# Exploring side-chain swaps in a minibinder for KhpA

KhpA is a small bacterial RNA-binding protein. The site considered here lay mainly on its helices, where a patch of hydrophobic side chains was bordered by polar and charged ones.

Target sequence: MDTDITQGPDKDFVEYIVKQIVTRPEEVEVSRSVDEMGVLLTLKVAKEDMGRIIGKSGQTAKAIRILIRIIGSKNNARVNLKIMEPDGQEVSFGGDDFGDFGSEESGSGSDML

Starting binder, a helical minibinder of 84 residues: QTEDEILEFLKSKEDFKAFLRISYIVLRNSKDFSSEQKKELEKMLEELMKAIDKGDEDMEELAKKMMKFFDKFIEVIMEAIKKQ

The predicted pose of the binder on its target:
Amino acid sequence: MDTDITQGPDKDFVEYIVKQIVTRPEEVEVSRSVDEMGVLLTLKVAKEDMGRIIGKSGQTAKAIRILIRIIGSKNNARVNLKIMEPDGQEVSFGGDDFGDFGSEESGSGSDML
Amino acid sequence: QTEDEILEFLKSKEDFKAFLRISYIVLRNSKDFSSEQKKELEKMLEELMKAIDKGDEDMEELAKKMMKFFDKFIEVIMEAIKKQ
Repeated sequence: MDTDITQGPDKDFVEYIVKQIVTRPEEVEVSRSVDEMGVLLTLKVAKEDMGRIIGKSGQTAKAIRILIRIIGSKNNARVNLKIMEPDGQEVSFGGDDFGDFGSEESGSGSDML
Repeated sequence: QTEDEILEFLKSKEDFKAFLRISYIVLRNSKDFSSEQKKELEKMLEELMKAIDKGDEDMEELAKKMMKFFDKFIEVIMEAIKKQ
């Protein structure tokens, strides 16, 4: 039985998929942690790749989350994905405004695939 | 529970299109798949696209095809990862 909770097929899968999508695969980082709520994967990508990973209306990120949940169910684990902004906040799609980012101006208007 | 999420996913054309784009990007960009693996996955994707475009497919049959594709897609990727 593998005792290293920072590794797993869920992490490997996300890393592989994201590297195929982004322009800077060398900057892709996936971290894995486990708690009472299940497995959490934390994804960081280069700033210029954020739009690609999120997609229009968050649709790309949603598709990646579905795939991760399928992998998790095969291993009897609930797997969640957290996508990090370069400034340390999780990207949210559920009706959040930009108040969490303060004076952030949307200078990056990069669209999704 | 996973099957319920797939059914909900199939009800949104936008969500499904994003999934198709990810799948095609991976199939196009990966150098780790055999030609037989690519052909099988592309055939499954094509069948999914046709069923969605028609719009009259039985939802249970569509979900079954989607699960089969997900299972194969994940299997092929995990095999590619192990070879690295």

All structures and outcomes below came from a predictive model, and real binding may differ. Every swap was made in the binder, and each variant was compared with the parent sequence, meaning the best design up to that point.

## 1. D32W and M78L

In terms of binding the target, D32W and M78L presumably made the binder inferior to the parent sequence, which was kept. In the binder's loop, W32 lay against target Y16 without the hydrogen bond that aspartate had made. On helix 4, M78 had reached target P9 and F13, whereas the shorter leucine reached only P9. Hydrogen bonds to target Q59 and Q20 also disappeared.

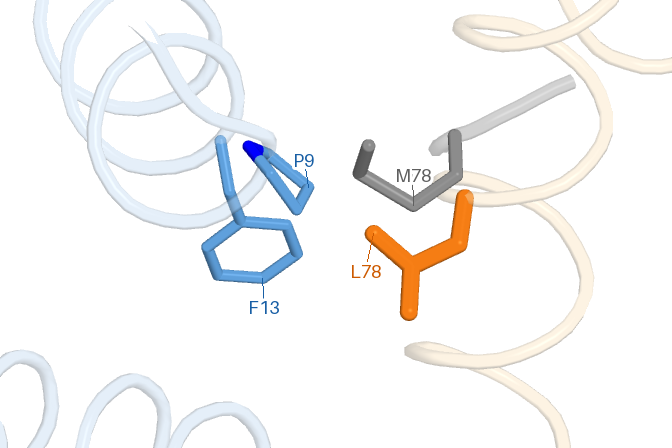
M78L is shown beside target P9 and F13, with the old side chain gray, the new one orange and target residues blue. Here and below, any dashes link polar atoms that lie close in one sampled model; the text goes by what most predictions agree on, which may be fewer bonds.

## 2. F19Y, V26S and F73A

The F19Y, V26S and F73A variant looked, in the prediction, like a far worse binder than the parent sequence and was dropped. The model could not place it reliably on the target. Binder F19, V26 and F73 had together covered target I17, Q20, A63 and L67, so adding hydroxyl groups while removing a ring probably undermined a largely hydrophobic contact.

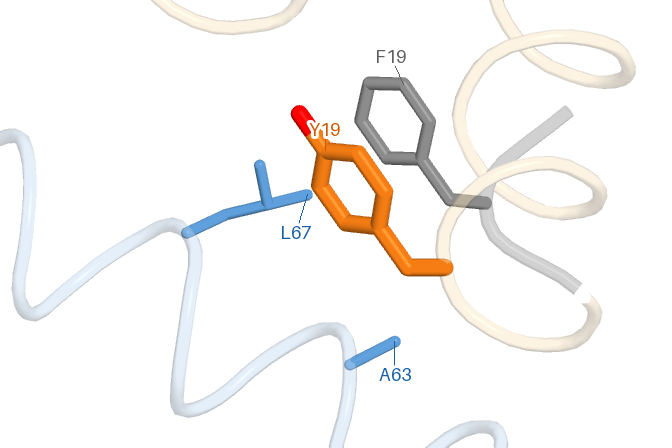
F19Y is shown with target A63 and L67.

## 3. F9M, D15E and I22L

With F9M, D15E and I22L, the binder was expected to bind more tightly, and this variant became the parent sequence. On helix 1, M9 kept the contact with target I66. On helix 2, the longer E15 preserved the salt bridge to target K62 and rested against Q59 instead of hydrogen-bonding to it. L22 shifted from target T60 to I21, plausibly a better partner for a hydrophobic side chain, though no swap could be credited alone.

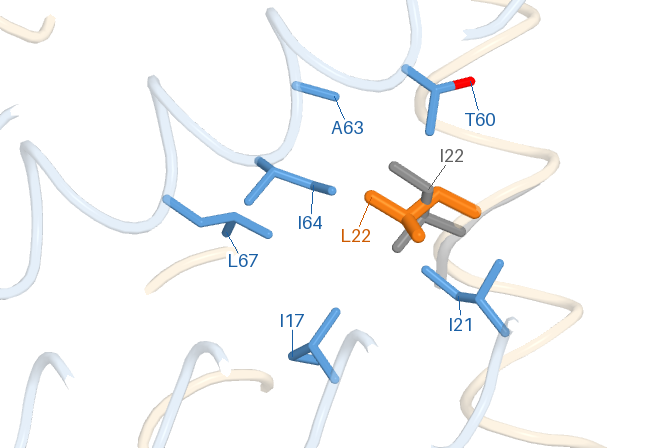
I22L is shown among target I17, I21, T60, A63, I64 and L67.

## 4. E5D and V26R

E5D and V26R presumably left the binder inferior to the parent sequence at binding KhpA, and were discarded. D5 still paired with target R69. R26 hydrogen-bonded to the backbone of target Q20 and I21, but gave up valine's contact with I17, and binder E15 lost its salt bridge. The new polar bonds may not have repaid those losses.

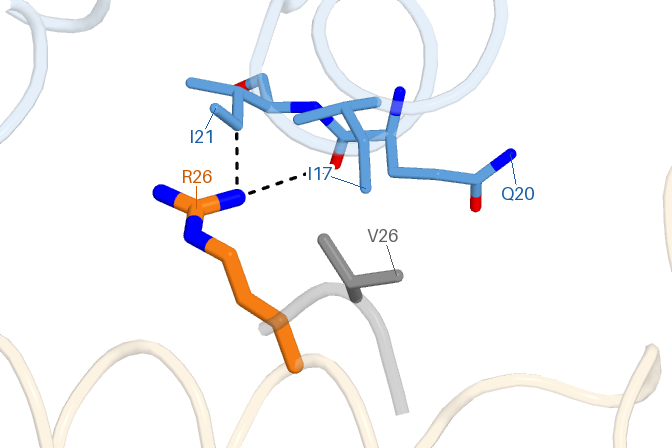
V26R is shown with target I17, Q20 and I21.

## 5. E15Q, F70Y and I74F

The E15Q, F70Y and I74F variant was modelled as neither a better nor a worse binder, so the parent sequence stayed. Neutral Q15 traded the salt bridge with target K62 for a hydrogen bond to the Q59 backbone. On helix 4, Y70 kept target L67 but lost I70, while F74 retained isoleucine's partners and added target K74. Gains and losses may have cancelled.

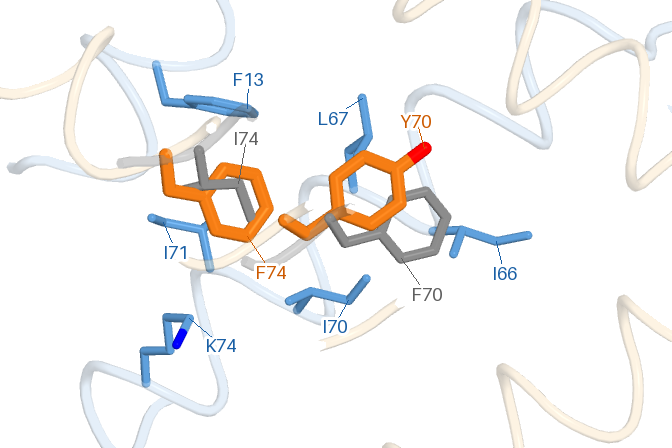
I74F and F70Y are shown with target F13, I66, L67, I70, I71 and K74.

## 6. E5D and E14D

With E5D and E14D, the binder was expected to bind just as tightly, and the parent sequence was retained. D5 held the salt bridge to target R69 and also touched I66, while binder position 14 only grazed target Q59 with either acid. This apparent tolerance of E5D pointed to V26R as the likelier problem in variant 4.

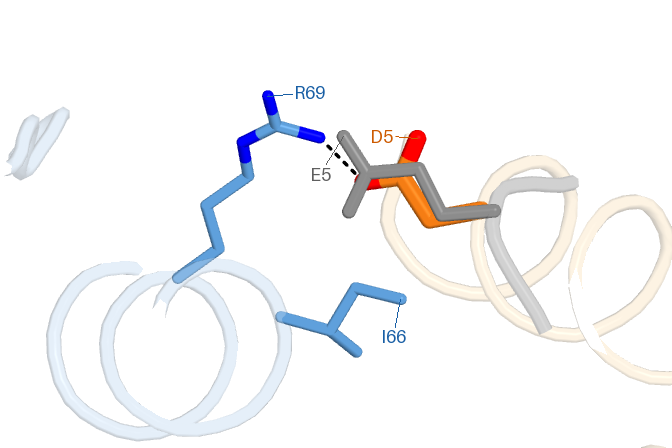
E5D is shown with target I66 and R69.

## 7. I77F and A80K

For binding the target, I77F and A80K presumably made the binder far inferior to the parent sequence, and neither was kept. K80 still met target Y16, but F77 exchanged target I17 for D12. Nearby, binder F73 and I74 both lost target L67, and I74 also lost F13. The larger side chains may have disturbed the seating of helix 4.

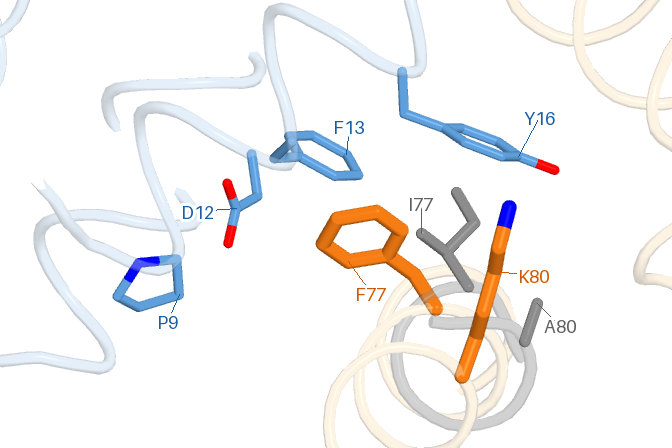
I77F and A80K are shown with target P9, D12, F13 and Y16, with the old binder laid onto the new pose.

## 8. E15Q, A18L and A80G

The E15Q, A18L and A80G variant looked like a worse binder in the model and was set aside. Q15 now only brushed target Q59 and K62, and L18 found no partner beyond the Q59 that alanine had touched. G80 lost target Y16, and glycine also tends to destabilize helices. Since E15Q had been tolerated in variant 5, the accompanying swaps probably contributed.

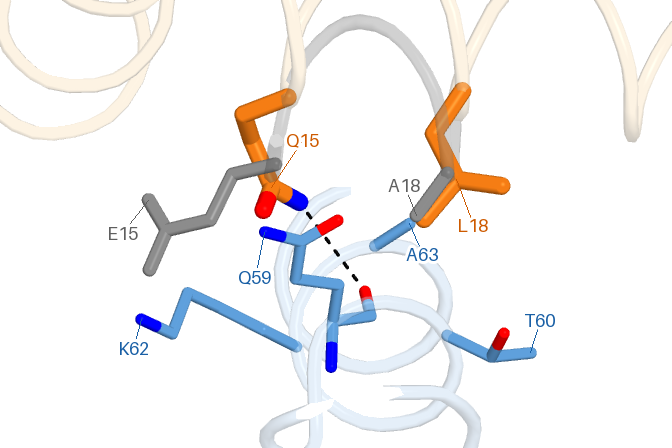
E15Q and A18L are shown with target Q59, T60, K62 and A63.

## 9. D32E, F33Q and I77F

With D32E, F33Q and I77F, the binder was expected to bind less tightly, so the parent sequence stood. The loop changed little: E32 kept the hydrogen bond to target Y16, and position 33 remained marginal. F77, however, touched only Y16, where isoleucine had also reached target F13 and I17. Both F77 variants had lost I17, suggesting that the ring fitted poorly there.

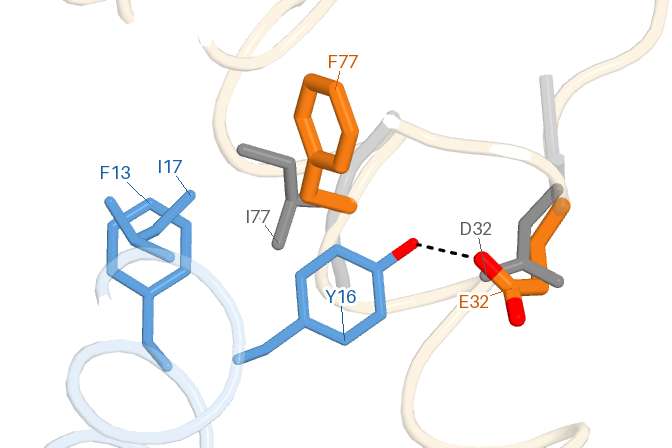
I77F and D32E are shown with target F13, Y16 and I17.

## 10. N29L and I81R

N29L and I81R presumably made this a far poorer binder than the parent sequence, and were rejected. Leucine could not replace the hydrogen bond from binder N29 to the backbone of target Q20. Near the end of helix 4, R81 stayed on target Y16 but lost D12, forming no salt bridge despite their opposite charges.

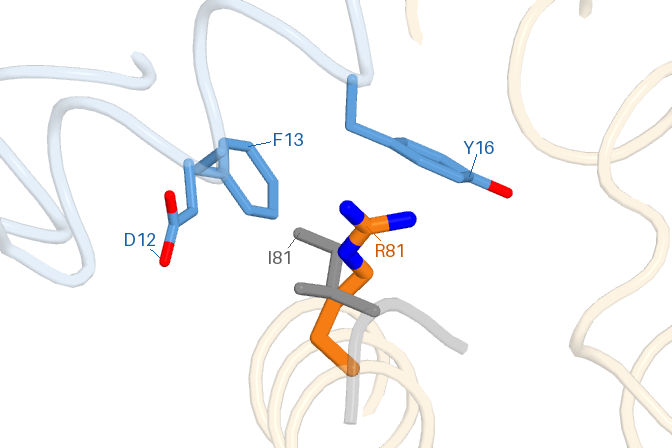
I81R is shown with target D12, F13 and Y16.

## 11. E14A, N29Q and F73V

The E14A, N29Q and F73V variant was predicted to be a much worse binder, leaving the parent sequence in place. A14 gave up only a faint contact with target Q59. Q29 kept an amide but lost the bond to target Q20, perhaps because it was too long. V73 fell short of target I17 and L67, which the phenylalanine ring had spanned.

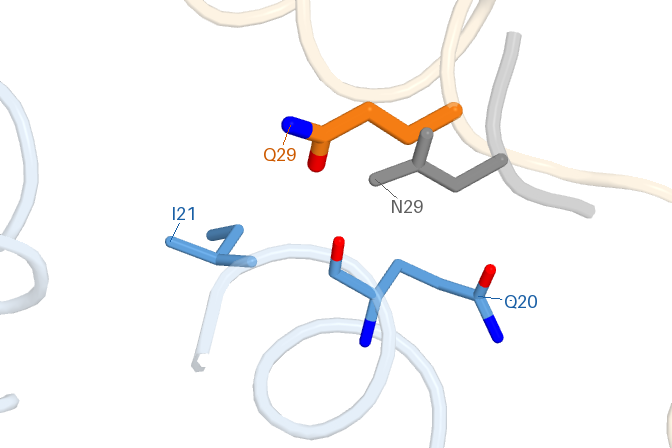
N29Q is shown with target Q20 and I21.

## 12. S30Y, F33Y and I74M

With S30Y, F33Y and I74M, the binder was expected to bind far less tightly, and the variant was dropped. Neither tyrosine engaged target Y16 well, and the hydrogen bonds to it from binder positions 30 and 32 vanished. M74 gained target K74 but lost L67 and I70. Loop crowding and thinner hydrophobic packing may both have mattered.

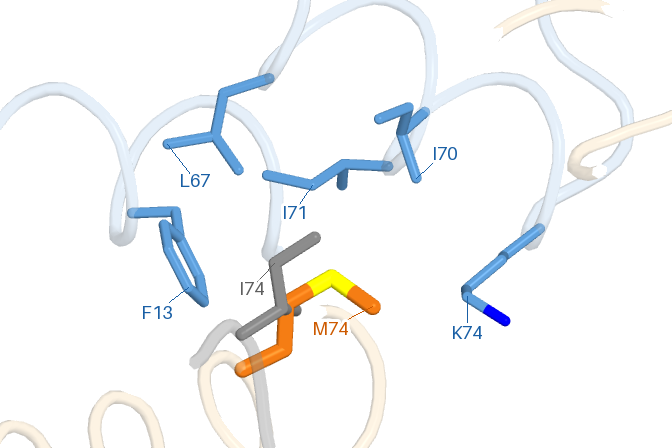
I74M is shown with target F13, L67, I70, I71 and K74.

## 13. D32P and F70Y

In binding the target, D32P and F70Y presumably left the binder on par with the parent sequence, which was kept. Y70 again touched target L67 but not I70. P32 made no lasting contact, which suggested that the hydrogen bond from binder D32 to target Y16 was dispensable.

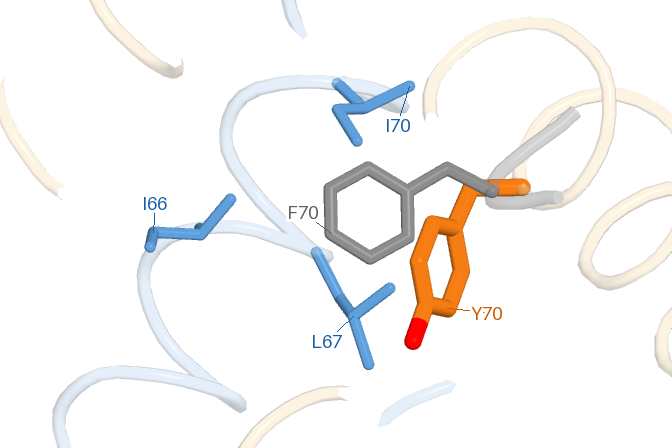
F70Y is shown with target I66, L67 and I70.

## 14. E5N, I74A and I77V

The E5N, I74A and I77V variant came out as a worse predicted binder and was not carried forward. Uncharged N5 lost the salt bridge to target R69. A74 only skimmed target F13 and I71, where isoleucine had packed against both, along with L67 and I70. V77 kept isoleucine's partners, making the other swaps the likelier causes.

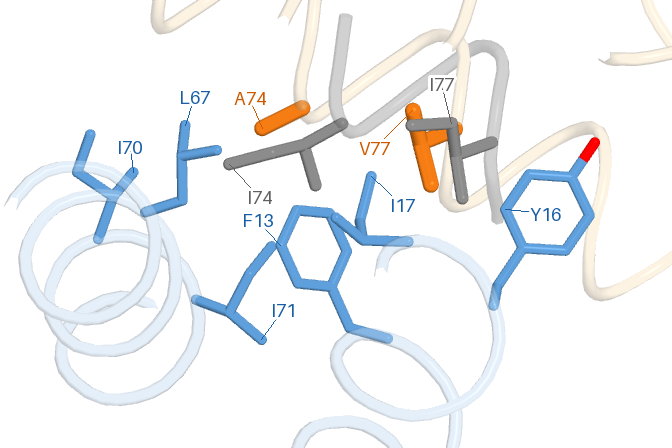
I77V and I74A are shown with target F13, Y16, I17, L67, I70 and I71.

## 15. V26M and N29L

With V26M and N29L, the binder was expected to bind less tightly, so the parent sequence remained. M26 preserved valine's contacts with target I17 and Q20, but L29 had no stable partner. As in variants 10 and 11, losing the hydrogen bond to the Q20 backbone was a plausible cost.

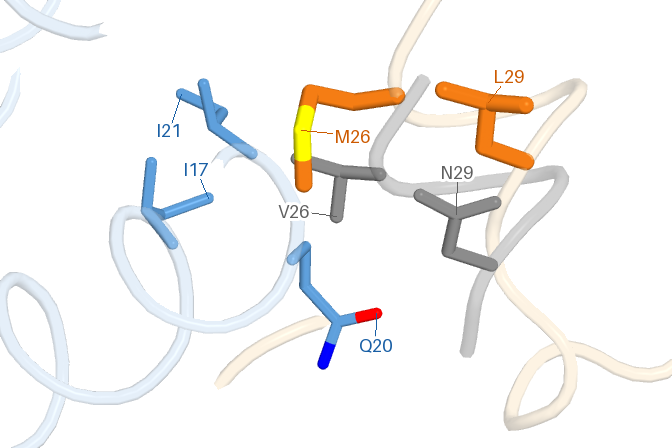
V26M and N29L are shown with target I17, Q20 and I21.

## 16. A18G and I25K

A18G and I25K presumably made the binder equal to the parent sequence in affinity, and were not adopted. G18 loosened the contact with target Q59. K25 still lay against target I21, probably because lysine's hydrocarbon stem could stand in for isoleucine.

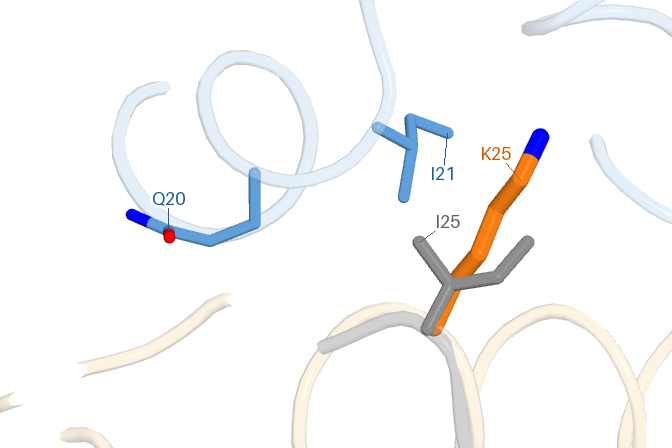
I25K is shown with target Q20 and I21.

## 17. S30A and D71E

The S30A and D71E variant looked like a better binder in the prediction and became the parent sequence. A30 gave up serine's hydrogen bond to target Y16, and E71 lost aspartate's salt bridge to target K74. Meanwhile, binder F33 settled against Y16, and E5 packed against target R69. The loop may have seated better, but the contacts did not clearly explain the gain.

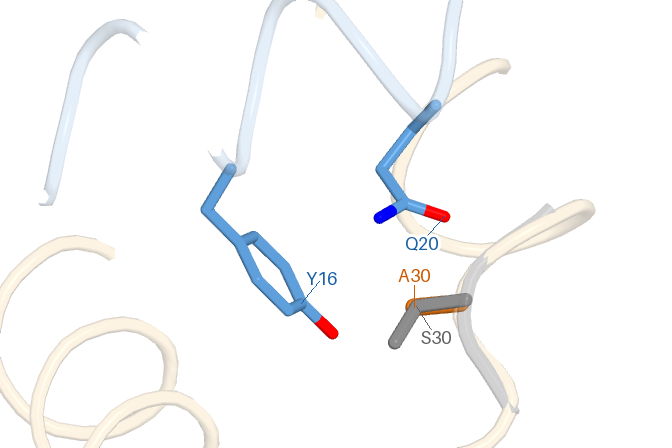
S30A is shown with target Y16 and Q20, with the old binder laid onto the new pose.

## What the predictions favored for KhpA

Variant 17 was the best overall, carrying F9M, D15E, I22L, S30A and D71E. It was predicted to bind better than the starting design, with a confidently modelled interface.

Final sequence: QTEDEILEMLKSKEEFKAFLRLSYIVLRNAKDFSSEQKKELEKMLEELMKAIDKGDEDMEELAKKMMKFFEKFIEVIMEAIKKQ

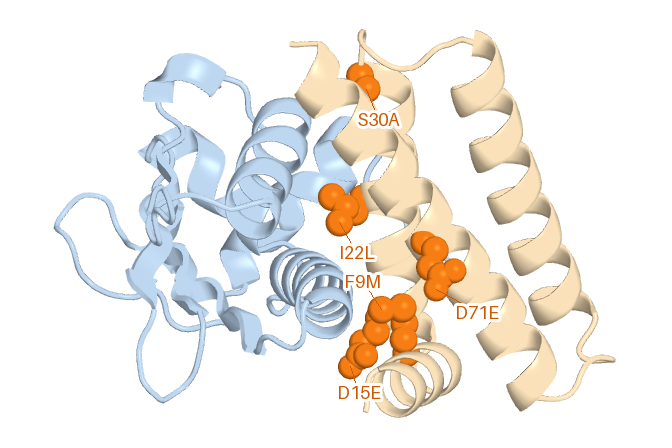
The final complex is shown with the target pale blue, the binder pale orange and side chains that differ from the start as orange spheres.

Because swaps came in groups, preferences at single positions remained inferences. The predictions favored a hydrophobic center, with binder F19, L22, V26 and F73 covering target I17, I21, A63 and L67. Binder I74, I77, M78 and I81 extended it toward target F13 and Y16. Position 74 seemed to need isoleucine or phenylalanine, and position 77 a branched aliphatic side chain.

Among polar contacts, the predictions most consistently favored binder N29 bonding to the target Q20 backbone. An acid at binder position 5 suited target R69, and E15 suited K62, though its charge was not always needed. A small residue suited position 30, while the loop's hydrogen bonds to target Y16 appeared optional. The changes to avoid were shrinking binder F73 or I74, replacing N29, putting a ring at 30 or 77, and introducing polar or charged side chains at 26, 80 or 81.